# A nanobody against the acidic helix and strand edge of Rpo11

The site on archaeal Rpo11, a subunit of DNA-directed RNA polymerase, poses a mixed chemical problem. Hydrophobic helix side chains lie beside an acidic loop and a strand edge, so a binder has to cover nonpolar surface while finding partners for carboxylates and backbone groups that would otherwise bond to water. All structures and binding effects here are computed, not measured.

Target sequence: MELQLLDKDKDSIRIQLLDADMTLVQPIINELIKDEGVDEVRHITGHPELDLPVLSIKVNNGKPQTALKRAAKTLSNEYKEALENLK

Starting nanobody: QGQLVESGGGLVQPGGSLRLSCADAGDPFNVLAMAWYRQAPGKERELVARIINGGEINYADFVKGRFTISRDNAKSTLYLQMNSLKPEDTAMYYCARRDLSGGTLLKTYWGQGTRVTVSA

Numbering is sequential along each chain and follows no antibody scheme. At the start, binder CDR3 residues L105 to T108 run along target strand residues D39 to H43, and binder R98 hydrogen-bonds to the backbone just before that strand. Binder Y37, L47 and R50 surround target E36, while binder E44, R45 and W110 reach the target loop holding N60 and N61. Each variant is made from the running best and compared with it.

## L105T

Binder L105, in CDR3, rests against target I29, V41 and H43 and pairs its backbone with V41. With threonine here, computed binding goes up sharply, and the variant becomes the running best.

T105 only grazes target V41 and R42, and its backbone pairing is gone. Elsewhere in the loop, however, L100 now meets target I33, G103 bonds to target Q26, and T104 moves from target R42 to I29. A smaller, polar residue probably lets CDR3 settle against the helix.

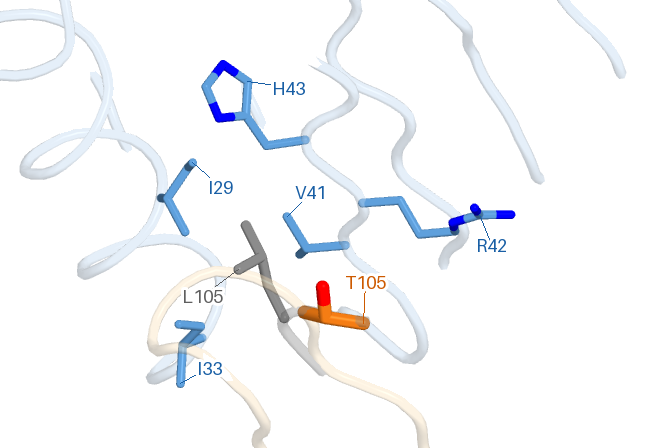
L105T, with the old side chain in gray, the new one in orange, and target I29, I33, V41, R42 and H43 in blue. Only one of the repeated predictions is pictured each time, with dashes for its possible hydrogen bonds; the discussion ignores those that don't recur across predictions.

## G103E

In CDR3, G103 hydrogen-bonds to target Q26 through its backbone. Glutamate leaves the prediction about level, so glycine stays. E103 makes the same backbone bond, and its side chain appears to add nothing.

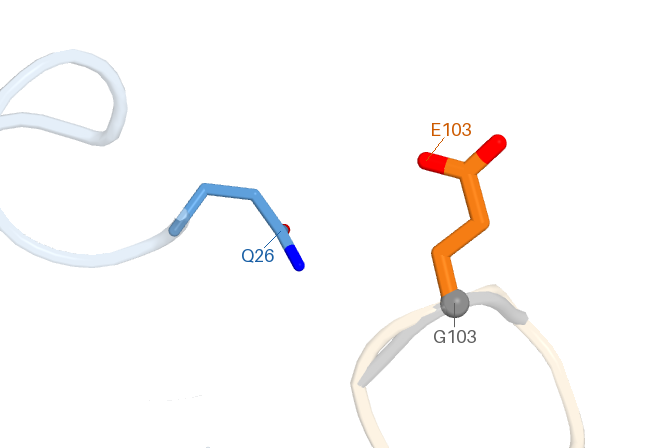
G103E beside target Q26.

## L32Y

Binder L32, in CDR1, makes only glancing contact with target I33. Tyrosine comes out ahead in the prediction and is carried forward.

Y32 sits against I33, and binder E44 and R50 gain hydrogen bonds to the backbone of target G62 and K34, respectively. The ring likely covers helix surface that leucine can hardly reach.

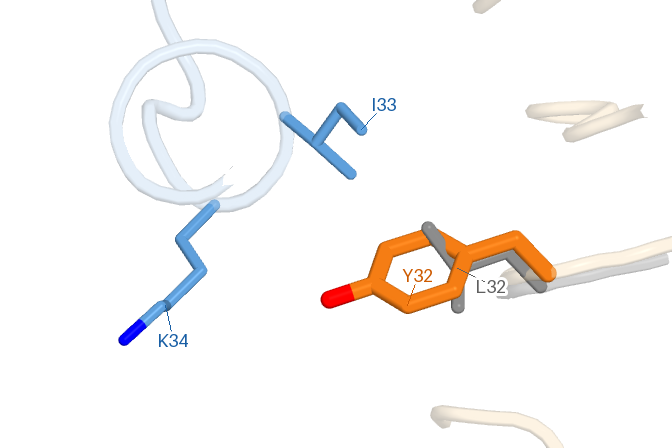
L32Y with target I33 and K34.

## Y32W

This edit enlarges the CDR1 ring that lies on target I33. Computed binding is about the same, and the running best keeps tyrosine. W32 also covers I33, and binder Y37 gains contact with target E36. Tyrosine seems already large enough for this patch.

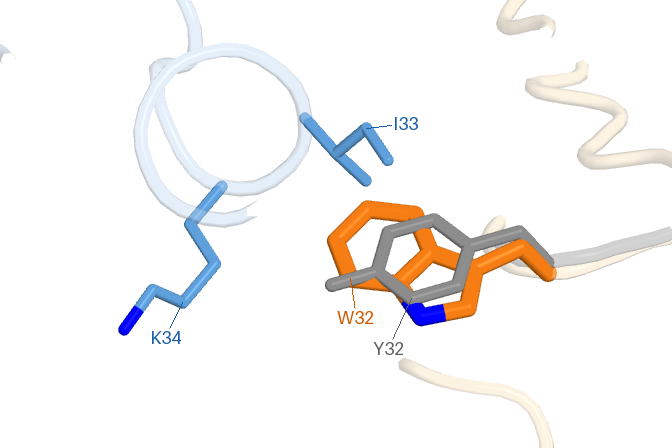
Y32W next to target I33 and K34.

## T105R

Binder T105 just brushes target V41 in the running best. Arginine makes no clear difference to the modelled interaction and is not adopted.

R105 lies against target R42, bringing like charges close, while binder L106 picks up contact with target D39. The added contact may offset the repulsion, and the position evidently has room for a long polar side chain.

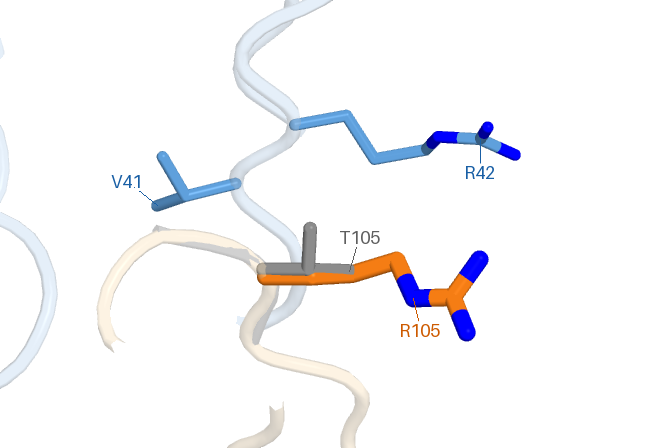
T105R with target V41 and R42.

## L100V

Valine shortens CDR3 residue L100, which leans on target I33. By the model, the variant is about as likely to bind, and leucine remains. V100 still reaches I33, which suggests that either aliphatic side chain can supply this contact.

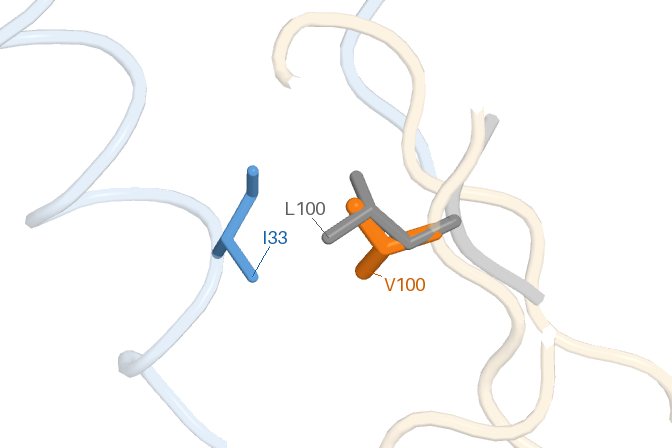
L100V beside target I33.

## T108I

Binder T108, in CDR3, lies against target D39 and bonds to its backbone through both main chain and hydroxyl. Isoleucine is predicted to destabilize the complex severely and is dropped.

I108 keeps the main-chain pairing but has no hydroxyl. Binder R98 also loses its bond to target I33, and binder W110 its bond to target D39. The missing polar group and the extra bulk may both contribute.

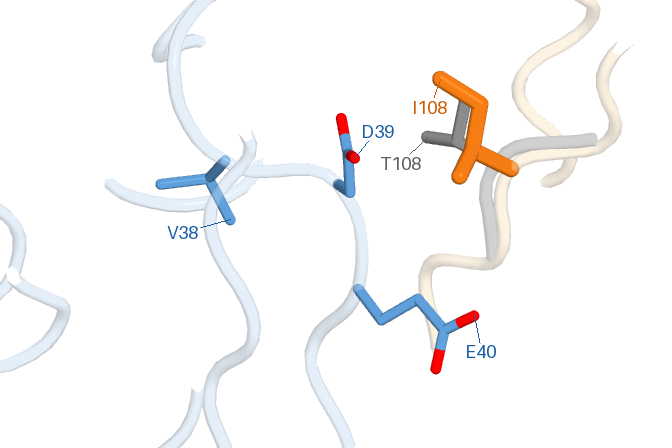
T108I among target V38, D39 and E40.

## T108H

Histidine replaces the same threonine, exchanging the hydroxyl that bonds to target D39 for a polar ring. The variant comes out far behind in the prediction, so T108 stays.

H108 retains the main-chain pairing without replacing the side-chain bond. Binder Y37 loses its bond to target E36, and binder E44 lets go of target N61 and G62. Polarity alone seems insufficient without suitable size and geometry.

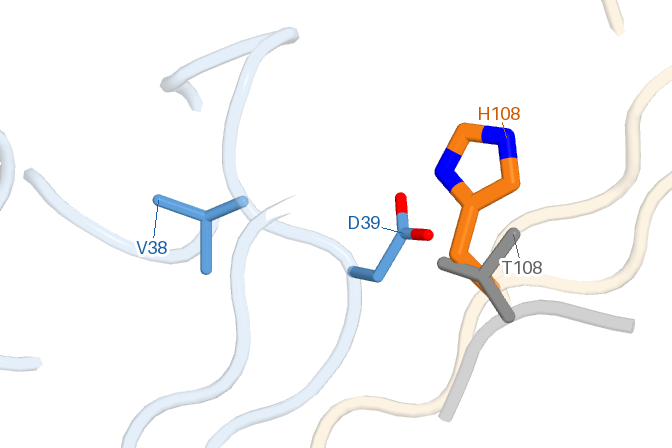
T108H with target V38 and D39.

## T108V

Valine nearly matches T108 in shape, with a methyl in place of the hydroxyl that bonds to target D39. The modelled interaction gets weaker, and the edit is set aside.

V108 keeps the packing and main-chain bond at D39, with some reshuffling of hydrogen bonds elsewhere. This close comparison suggests that the hydroxyl itself matters, and that bulk adds to the larger penalties for isoleucine and histidine.

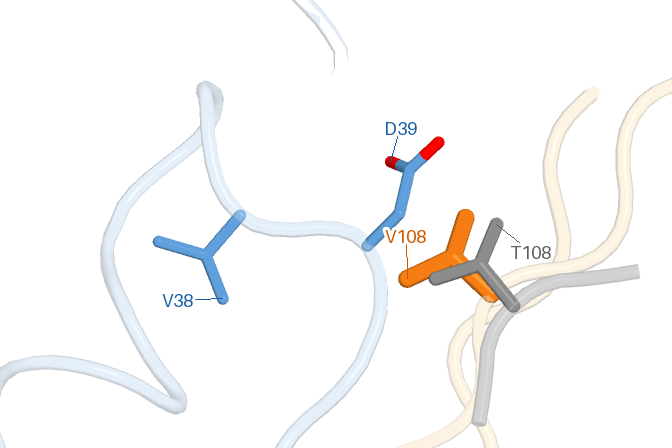
T108V next to target V38 and D39.

## T105V

The same hydroxyl-to-methyl exchange is made at binder T105, which lightly touches target V41. Computed binding goes down, and threonine is retained.

V105 skims target V41 and R42, and binder T104 gains a backbone bond to target H43, so the contacts do not explain the loss. With leucine and valine both behind threonine, and arginine level with it, the position may prefer a polar side chain.

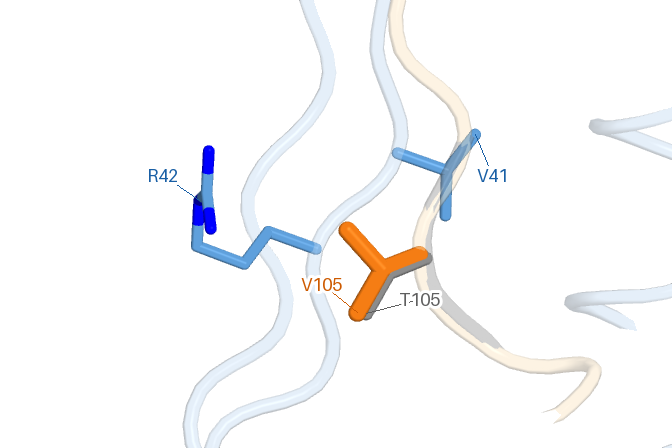
T105V beside target V41 and R42.

## R98W

Binder R98, in CDR3, hydrogen-bonds to the backbone of target I33, D35 and V38. Tryptophan makes the nanobody far less likely to bind, by the model, and is not kept.

The variant has no reliable predicted placement, so its contacts cannot be read. An indole presumably cannot replace the spread of donors that arginine offers to carbonyls at the helix end and the following loop.

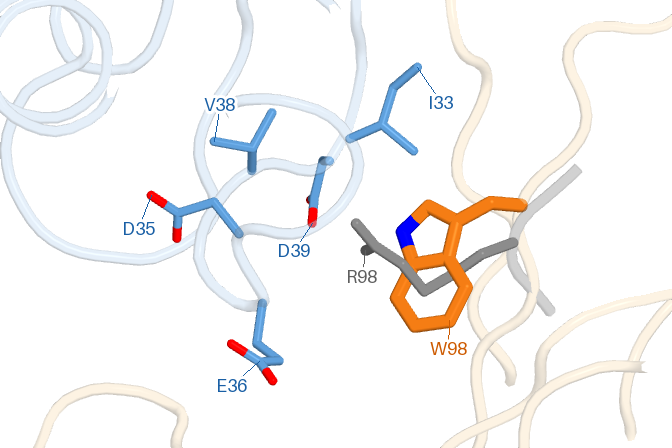
R98W laid onto the earlier design's pose, with target I33, D35, E36, V38 and D39.

## G103S

Serine adds a small polar side chain at binder G103, whose backbone bonds to target Q26. Computed binding holds steady, and the running best is unchanged.

S103 keeps that bond and adds a side-chain bond to Q26, which may be worth little more than the bonds to water it replaces. As with glutamate, the backbone seems to do the work.

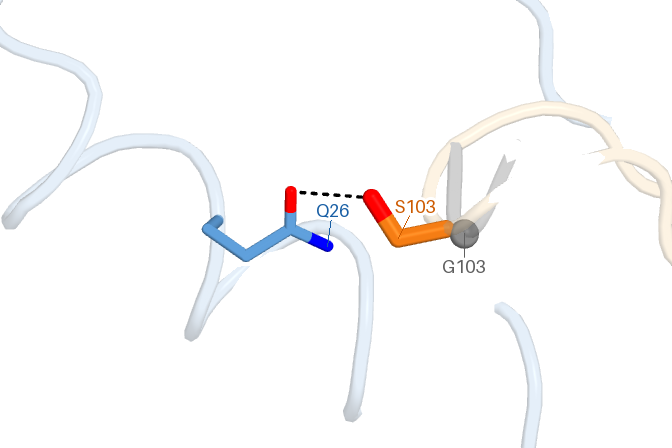
G103S with target Q26.

## T104G

This edit removes the side chain of CDR3 residue T104, which sits against target I29. The variant falls behind in the prediction and is discarded.

G104 has only faint contact with target I29, I33 and V41, and binder G103 loses its bond to target Q26. Less packing and a more flexible run of glycines plausibly loosen this part of the loop.

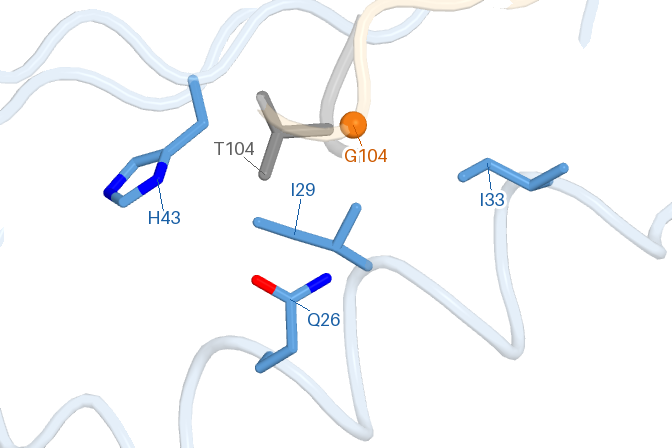
T104G among target Q26, I29, I33 and H43.

## L106F

In CDR3, L106 nestles among target I33, V38 and V41 and pairs its backbone with V41. Phenylalanine is predicted to destabilize the complex, so leucine stays.

F106 keeps those contacts and also reaches target L32, D39 and E40. However, binder R45 loses its backbone bond to target N61, and binder W110 its contact with target N60. The ring may gain local contact at the cost of displacing the framework.

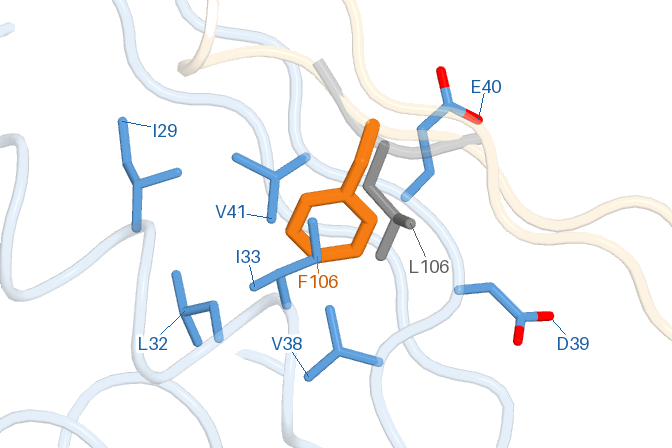
L106F with target I29, L32, I33, V38, D39, E40 and V41.

## Y32K

Lysine replaces binder Y32, the ring covering target I33. Computed binding drops steeply, and tyrosine remains in place.

The model cannot settle on a bound arrangement, which leaves the reason uncertain. Since leucine, tyrosine and tryptophan all fare better, a flexible charged side chain is probably a poor partner for this hydrophobic spot, particularly with target K34 nearby.

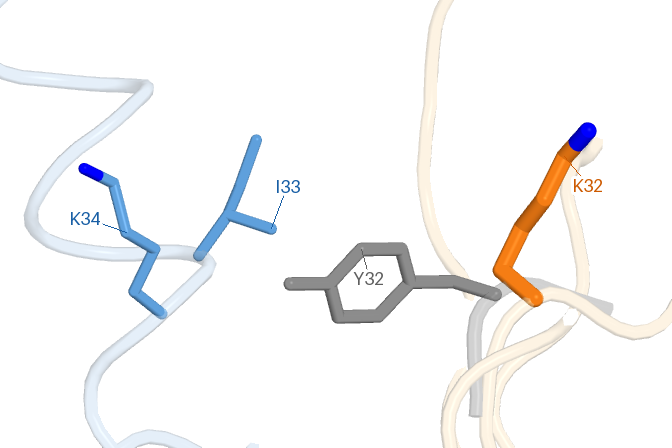
Y32K superimposed on the earlier design's pose, with target I33 and K34.

## N58K

Binder N58, in CDR2, has no consistent contact with the target. With lysine, the modelled interaction gets stronger, and the edit joins the running best.

K58 lies along target E36 and forms a salt bridge with it. Binder Y37 also gains packing against E36, while binder R50 gives up its bond to the backbone of target K34. Lysine's reach and complementary charge are the likely source of the gain.

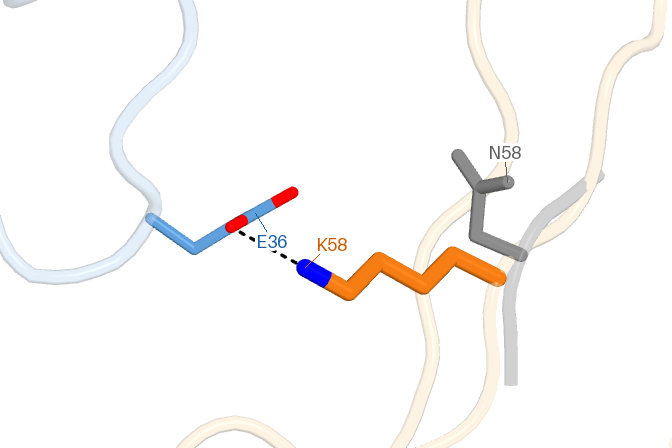
N58K beside target E36.

## T108R

Arginine puts a positive charge in place of binder T108, whose hydroxyl bonds to the backbone of target D39. The modelled interaction becomes much weaker, and the edit is not carried forward.

R108 forms a salt bridge with target D39 and a hydrogen bond to the backbone of target E36. Yet the hydroxyl bond is gone, and binder E44 loses its hold on target N61 and G62. As with the other large replacements, poor fit probably outweighs what the side chain adds.

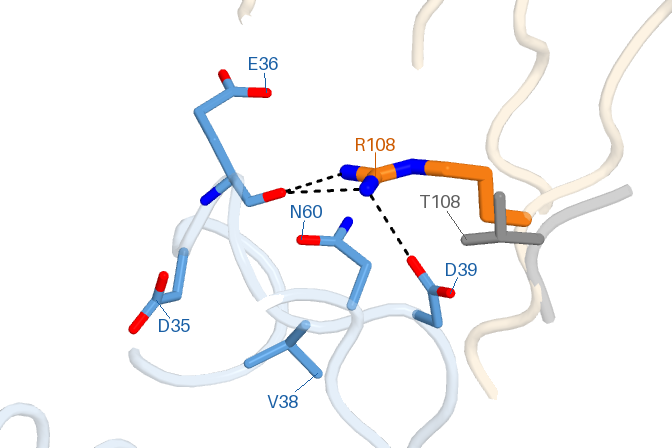
T108R among target D35, E36, V38, D39 and N60.

## L32Y/N58K/L105T

The overall best design carries L32Y/N58K/L105T. It comes out far ahead of the start in the prediction, and its interface is modelled with confidence.

Final nanobody: QGQLVESGGGLVQPGGSLRLSCADAGDPFNVYAMAWYRQAPGKERELVARIINGGEIKYADFVKGRFTISRDNAKSTLYLQMNSLKPEDTAMYYCARRDLSGGTTLKTYWGQGTRVTVSA

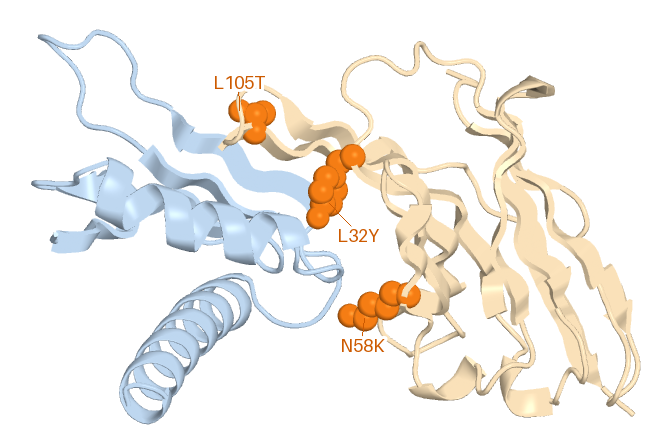
The final complex, with the target in pale blue, the binder in pale orange, and the side chains of L32Y/N58K/L105T as orange spheres.

The predictions favor a binder that satisfies this target's exposed backbone. That means arginine at binder position 98 for the helix end and loop, leucine at 106 pairing with target V41, and threonine at 108 offering its hydroxyl to target D39. Along the helix, they favor an aromatic ring at binder position 32 and an aliphatic residue at 100 over target I33, with threonine at 104 against target I29. Binder position 105 does best when polar, and 103 tolerates glycine, serine or glutamate. Positive charge suits target E36, where binder K58 joins R50.

The predictions disfavor removing the hydroxyl or adding bulk at binder position 108, as well as tryptophan at 98, lysine at 32, glycine at 104, aliphatic residues at 105 and phenylalanine at 106. Extra contacts, even salt bridges, do not appear to compensate for disturbing the hydrogen bonds that seat CDR3 and the framework on the target.